Researcher: The target is an RlpA-like double-psi beta-barrel domain protein from Mucorales, and the binder is an antibody Fv.

Target sequence: MRKRGGKSSGSTSGSFSGTGTWFIPSTEGGSEGACGGNNKDNAPIVAMNKEQYGDTSSKSQWCGKKLKITSGGKSTTATVTDACPECKKGDLDLTTAVFKKLGDLDKGVLDITWEVAGDD

Starting design: VH: QVQLQQSGAEVKKPGESLKISCEASGYNLAHLYVGWVRQMPGKGLEWMGIINVSRGKKRYSPPFQGQVTITADRSITTAYLEWSSLKASDTAMYYCARLWVIDNQYGFDPWGQGTLVTVSS VL: DIQMTQSPDSLAVSLGERATINCESSQTLYDEDDDENTLAWYQQKPGQPPKLLISWNSPHLSGVPDRFSGSGSGTSFTLTISSLQAEDVAVYYCQQYLDGYWTFGQGTRLEIK

In silico complex, binder last:
Amino acid sequence: MRKRGGKSSGSTSGSFSGTGTWFIPSTEGGSEGACGGNNKDNAPIVAMNKEQYGDTSSKSQWCGKKLKITSGGKSTTATVTDACPECKKGDLDLTTAVFKKLGDLDKGVLDITWEVAGDD
Amino acid sequence: QVQLQQSGAEVKKPGESLKISCEASGYNLAHLYVGWVRQMPGKGLEWMGIINVSRGKKRYSPPFQGQVTITADRSITTAYLEWSSLKASDTAMYYCARLWVIDNQYGFDPWGQGTLVTVSS
Amino acid sequence: DIQMTQSPDSLAVSLGERATINCESSQTLYDEDDDENTLAWYQQKPGQPPKLLISWNSPHLSGVPDRFSGSGSGTSFTLTISSLQAEDVAVYYCQQYLDGYWTFGQGTRLEIK
Repeated sequence: MRKRGGKSSGSTSGSFSGTGTWFIPSTEGGSEGACGGNNKDNAPIVAMNKEQYGDTSSKSQWCGKKLKITSGGKSTTATVTDACPECKKGDLDLTTAVFKKLGDLDKGVLDITWEVAGDD
Repeated sequence: QVQLQQSGAEVKKPGESLKISCEASGYNLAHLYVGWVRQMPGKGLEWMGIINVSRGKKRYSPPFQGQVTITADRSITTAYLEWSSLKASDTAMYYCARLWVIDNQYGFDPWGQGTLVTVSS
Repeated sequence: DIQMTQSPDSLAVSLGERATINCESSQTLYDEDDDENTLAWYQQKPGQPPKLLISWNSPHLSGVPDRFSGSGSGTSFTLTISSLQAEDVAVYYCQQYLDGYWTFGQGTRLEIK
């Protein structure tokens, strides 16, 4: 991991960039996310990449945080409730409710930037 | 364009195992969902379950939970449907189909060509 | 569990005439958050895989003739073929997708009278 905590304000602060994809929680065999709740398909939910989430068998410090996610000049907010083991640092997996506020679902992927919502 | 190619027809005896495949090719496979649908002879379509090929996460229709196993190999964008012990009542056509967004609505498109499974003593 | 019931089980319609196929769900398919109904229609011609015709009110599915239209709301939905053609001989299925179980109706067989 190239980025160290501390100097860049720790693991949950700052601005990040990566790829946004979409997913449908109901396909996850019971909808329970890594954060322990049940994810609804139409909820404003994000699955955090494994590198930032940490141990995907445990509740992360990211769980419950609202993110401001931006792509192509559009922004929306979503809550971290799950982990994406296949995603790289900076990547987020978005419910379709979130993804469609940022771009067309049939594109499959978006270039995104994101940060914790409410940070100045 | 996504295309789905299923493995060929199977003739089996009761009690034998079987694993059939559905290989996806084309663009935008980063979040590929594949559903499996059974059609018994002269009957309608029955949704069996769905798998996210990239993550391996899956959901079964309740009548099929514990009756079949759905798996995937993301390195070759392939989904599988597997029986550990076939029954004569498993005789059917089996389709795979991709779940996708069409004009901001969900639907299964495209469909594979089908795999006919015949189980007879 | 959402149950899907189609009517009639089969029908015969003369070429050029209007065909109407009904689909009823055991509970509302309306998604208030998206202001949309969560229902799709499929066509399966003899010897072929199913083909998606309509996902709720999608105005332009590629390769689907304009004579196919869907309507309805809540628990009652209709597929209409405004002027039946010979190539429309098929079994038609509705499918709900509100609860993540993707449940099909039992099908309606359409024939030329």

How does this design sit?

Modeller: Every structure and binding outcome here comes from computation, not experiment. HC and LC mark the binder's heavy and light chains, and residues without a prefix are the target's. Numbering is sequential along each chain.

HC Y33 lies against W22, I24 and T27, flanked by HC H31 on W22 and HC Y106 on I24 and T96. Salt bridges join HC R55 to D93, HC R74 to E86 and LC D34 to K100. This design is our first reference, and any variant that improves on the reference takes its place.

Researcher: What happens with HC Y33Q + LC D34F, in CDR-H1 and CDR-L1?

Modeller: The variant is far less likely to bind, by the model, so the reference stays. Glutamine removes the ring that rests on W22, I24 and T27, while phenylalanine cannot form the salt bridge to K100. No reliable pose emerges, so there are no new contacts to read, and neither replacement can be blamed alone.

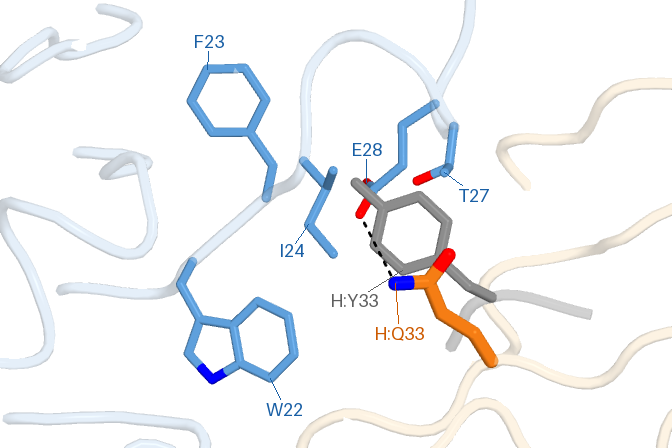
HC Y33Q is shown with the old side chain in gray, the new in orange, and target W22, F23, I24, T27 and E28 in blue. Here and below, any dashes link polar atoms that lie close in one sampled model; some don't hold up in repeat predictions, and the text doesn't count them.

Researcher: And HC N52R + LC D33Y, in CDR-H2 and CDR-L1?

Modeller: By the model, this one is more likely to bind, and it becomes the reference. HC N52 has no lasting contact, whereas arginine reaches the acidic E28 and D93, lies against F23 and hydrogen-bonds to the W22 backbone. LC D33 only grazes N42, but tyrosine spreads over K40, N42, A43 and P44. HC K57 also gains a salt bridge to E86. Either replacement could account for the gain.

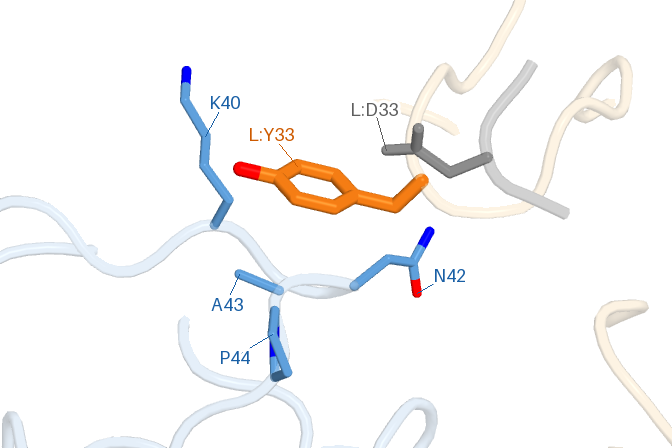
LC D33Y is shown with target K40, N42, A43 and P44.

Researcher: What about HC H31N + LC N37D, in each chain's first CDR?

Modeller: The model makes binding more likely, and both replacements carry forward. HC N31 keeps histidine's contacts with W22 and G108 and adds a hydrogen bond to the W22 backbone. Nearby, HC A30 meets V109, though HC N104 leaves K100. LC position 37 has no stable contact before or after, so the new hydrogen bond is a plausible cause, but it is not isolated.

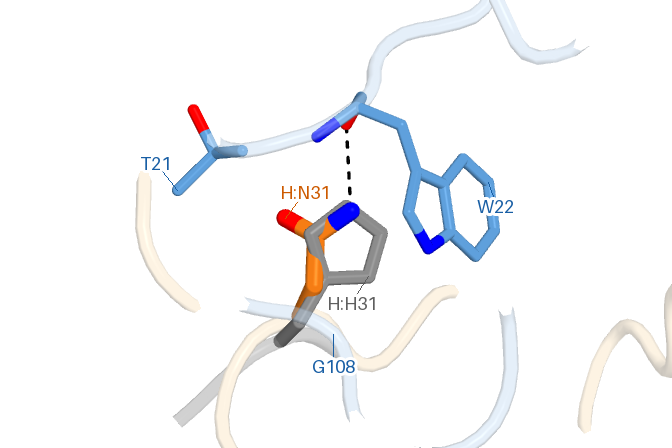
HC H31N is shown with target T21, W22 and G108.

Researcher: How does HC K57Y + HC V101F fare, in CDR-H2 and CDR-H3?

Modeller: It is less likely to bind, by the model, and is set aside. Phenylalanine reaches W22 and T96 as well as valine's partner L105. Tyrosine stays against E28 but cannot keep lysine's salt bridge to E86, and contacts with K107, V109 and N42 disappear elsewhere. Those losses may outweigh the added aromatic surface.

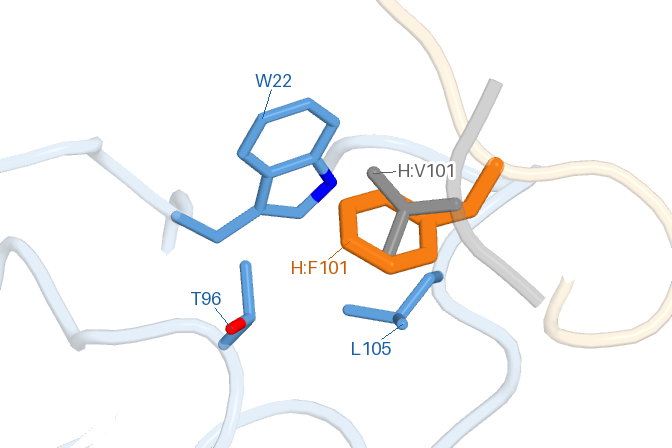
HC V101F is shown with target W22, T96 and L105.

Researcher: And HC R98F alone, in CDR-H3?

Modeller: Binding becomes less likely in the model, so arginine stays. In the reference it forms a salt bridge with D106, while phenylalanine finds no lasting partner. HC N28 also loses D106 and K107, and HC A30 loses V109, although HC N31 gains a hydrogen bond to the G108 backbone. Positive charge appears to suit this spot better than a neutral ring.

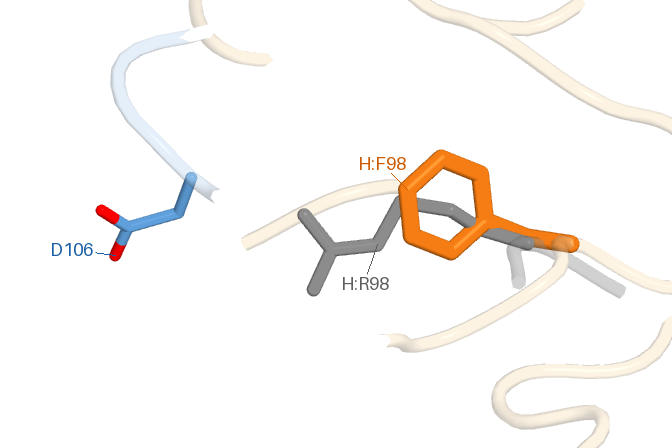
HC R98F is shown with target D106.

Researcher: What of HC W100R + LC Y33N, in CDR-H3 and CDR-L1?

Modeller: The variant is about as likely to bind, by the model, and the reference stands. Arginine only brushes D106, where tryptophan rests against it, and asparagine keeps just N42 from tyrosine's patch. Meanwhile HC N104 regains K100. Either these rings contribute less than their contacts suggest, or opposing effects cancel.

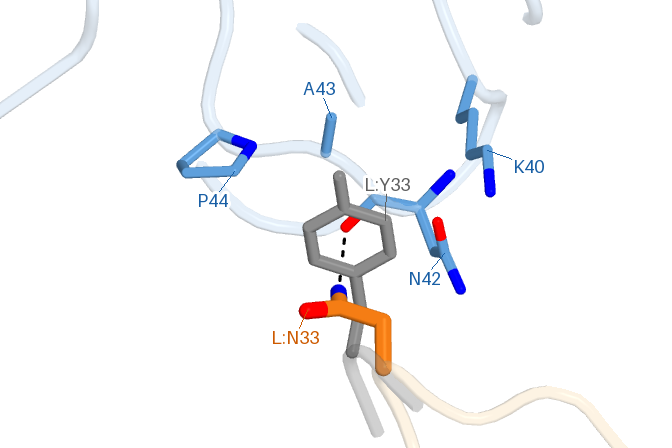
LC Y33N is shown with target K40, N42, A43 and P44.

Researcher: What does HC R52N + LC Y33L do?

Modeller: It leaves the design far less likely to bind, by the model, and is dropped. Asparagine merely skims E28, giving up arginine's salt bridges and its hold on W22 and F23. Leucine makes no stable contact, and the pose shifts. Since the previous variant tolerates losing LC Y33, the missing arginine is the likelier cause, though leucine may contribute.

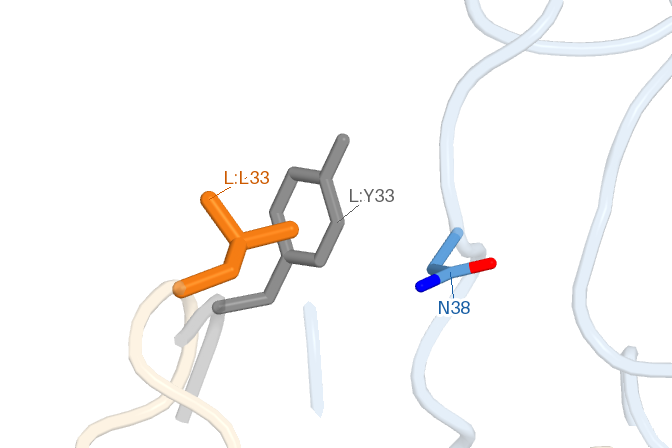
LC Y33L is shown near target N38, with the old binder laid onto the new pose.

Researcher: And LC D34A, in CDR-L1?

Modeller: This variant is more likely to bind, by the model, and becomes the reference. Alanine gives up the salt bridge to K100 and only grazes N42, while HC A30 slips off V109. The contacts do not explain the gain. Removing a charge from this very acidic loop might ease repulsion within it, but that is conjecture.

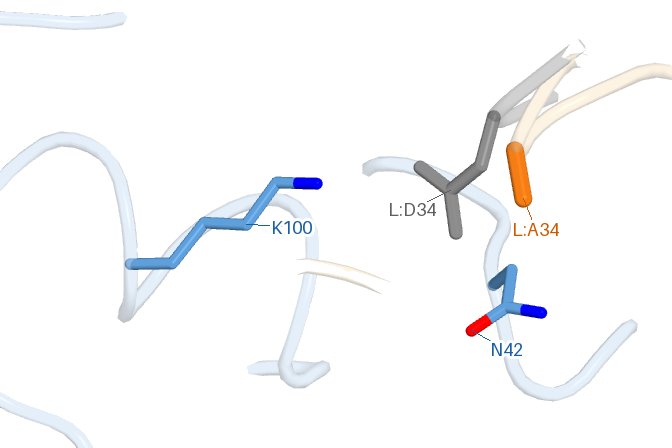
LC D34A is shown with target N42 and K100.

Researcher: What about HC Y106F, in CDR-H3?

Modeller: The modelled likelihood of binding is essentially unchanged, so tyrosine stays. Without the hydroxyl, the hydrogen bonds to N42 and T96 vanish, but the ring still sits against I24. Those bonds seem to add little, perhaps because water can satisfy the same groups.

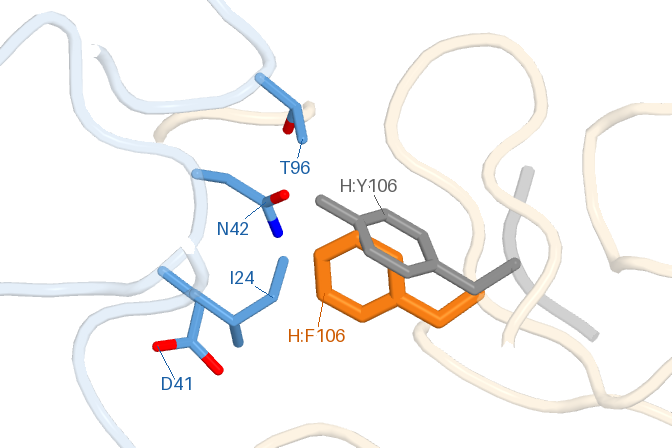
HC Y106F is shown with target I24, D41, N42 and T96.

Researcher: And HC K58T + HC Y106F, which adds a CDR-H2 replacement?

Modeller: By the model, it is about as likely to bind as the reference, which remains. Lysine lightly touches T27 and G29, and threonine does likewise while also skimming E28. Phenylalanine again keeps I24 without the hydrogen bonds, and HC A30 regains V109. HC position 58 looks peripheral.

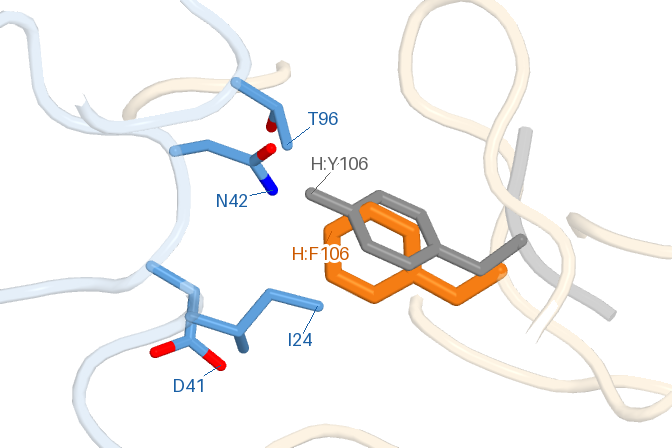
HC Y106F is shown in this variant with target I24, D41, N42 and T96.

Researcher: How about HC N28G + HC Q105N, in CDR-H1 and CDR-H3?

Modeller: Binding is neither more nor less likely in the model, and neither replacement is kept. Glycine reduces the contact with D106 to a graze, and HC position 105 has no steady partner with either amide. Neither original side chain appears to bear much load.

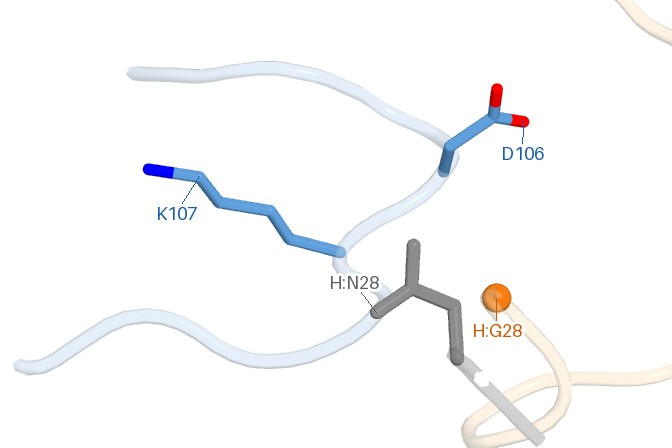
HC N28G is shown with target D106 and K107.

Researcher: What happens with HC N104G, in CDR-H3?

Modeller: The model finds it about equally likely to bind, so the reference holds. Asparagine's hydrogen bond to K100 goes, leaving glycine in faint contact with K100 and L105. A bond to a flexible lysine may be worth little here.

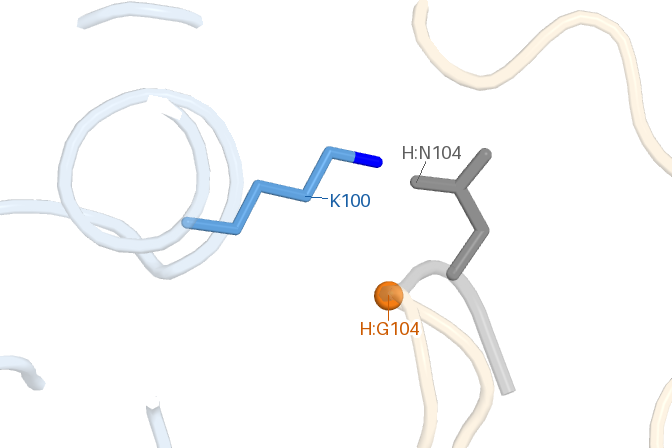
HC N104G is shown with target K100.

Researcher: And HC Y33I + LC Y33K, in CDR-H1 and CDR-L1?

Modeller: That variant is far less likely to bind, by the model, and is discarded. In the reference, HC Y33 covers W22, I24 and T27 and hydrogen-bonds to the I24 backbone, while LC Y33 covers the patch around N42. The variant cannot be placed with confidence. Both variants lacking HC Y33 end this way, which points to that tyrosine, although each carries another replacement.

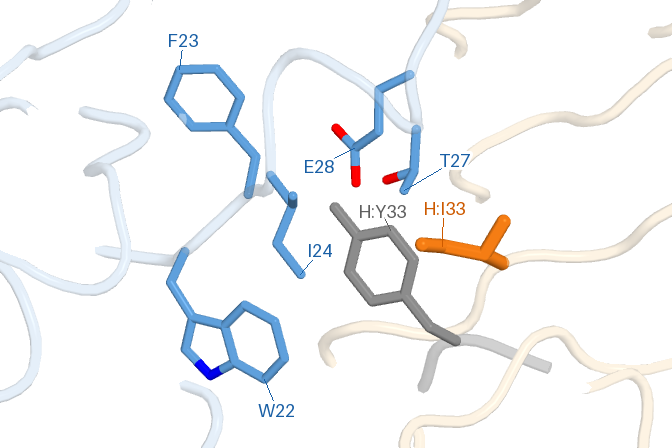
HC Y33I is shown with target W22, F23, I24, T27 and E28.

Researcher: What does HC A30T + HC Y106F give, in CDR-H1 and CDR-H3?

Modeller: The likelihood of binding stays level, by the model, and the reference is retained. Like alanine, threonine only brushes K107 and V109, now along with G108. Phenylalanine keeps I24 and sheds tyrosine's hydrogen bonds, while HC N104 trades its bond to K100 for contact with N42. These polar contacts again seem dispensable.

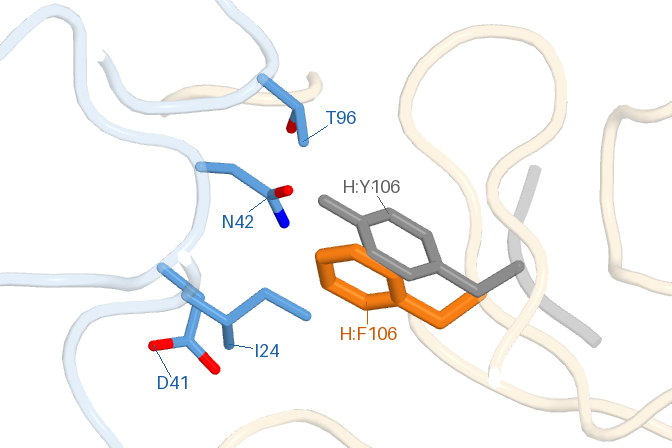
HC Y106F is shown beside target I24, D41, N42 and T96.

Researcher: Which design is best overall?

Modeller: It is the reference carrying HC H31N + HC N52R + LC D33Y + LC D34A + LC N37D. By the model, it is far more likely to bind than the start, and its interface is confidently predicted.

Final design: VH: QVQLQQSGAEVKKPGESLKISCEASGYNLANLYVGWVRQMPGKGLEWMGIIRVSRGKKRYSPPFQGQVTITADRSITTAYLEWSSLKASDTAMYYCARLWVIDNQYGFDPWGQGTLVTVSS VL: DIQMTQSPDSLAVSLGERATINCESSQTLYDEYADEDTLAWYQQKPGQPPKLLISWNSPHLSGVPDRFSGSGSGTSFTLTISSLQAEDVAVYYCQQYLDGYWTFGQGTRLEIK

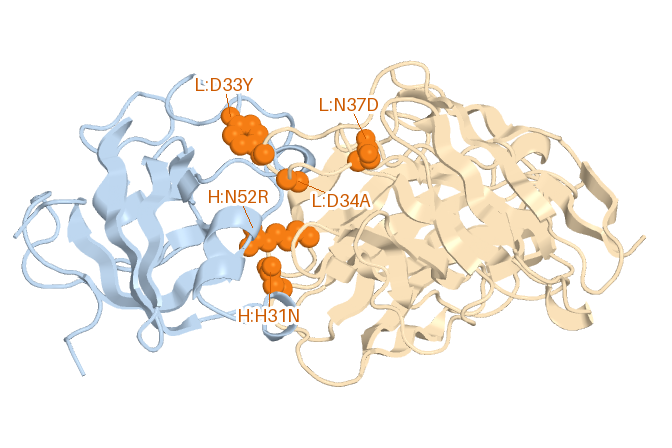
The whole final complex is shown with the target in pale blue, the binder in pale orange, and side chains that differ from the start as orange spheres.

Researcher: What does this target want from a binder?

Modeller: The predictions favor a grip on the stretch from W22 to T27, with tyrosine at HC 33 and asparagine at HC 31 combining close packing with hydrogen bonds to the target backbone. They also favor positive side chains facing the target's acids: HC R52 at E28 and D93, HC R55 at D93, HC K57 at E86 and HC R98 toward D106. Much of this is inferred from contacts and paired replacements. Of these positions, only HC 98 is changed alone, and its salt bridge is not among the final design's contacts.

At LC 34, alanine is preferred to aspartate despite the lost salt bridge. HC 106 accepts tyrosine or phenylalanine against I24, and HC 28, 30, 58, 104 and 105 tolerate the replacements tried. LC Y33 covers a broad patch but is not shown to be essential. The predictions argue against removing HC Y33 or HC R52, and against trading the charge at HC 57 or HC 98 for aromatic bulk.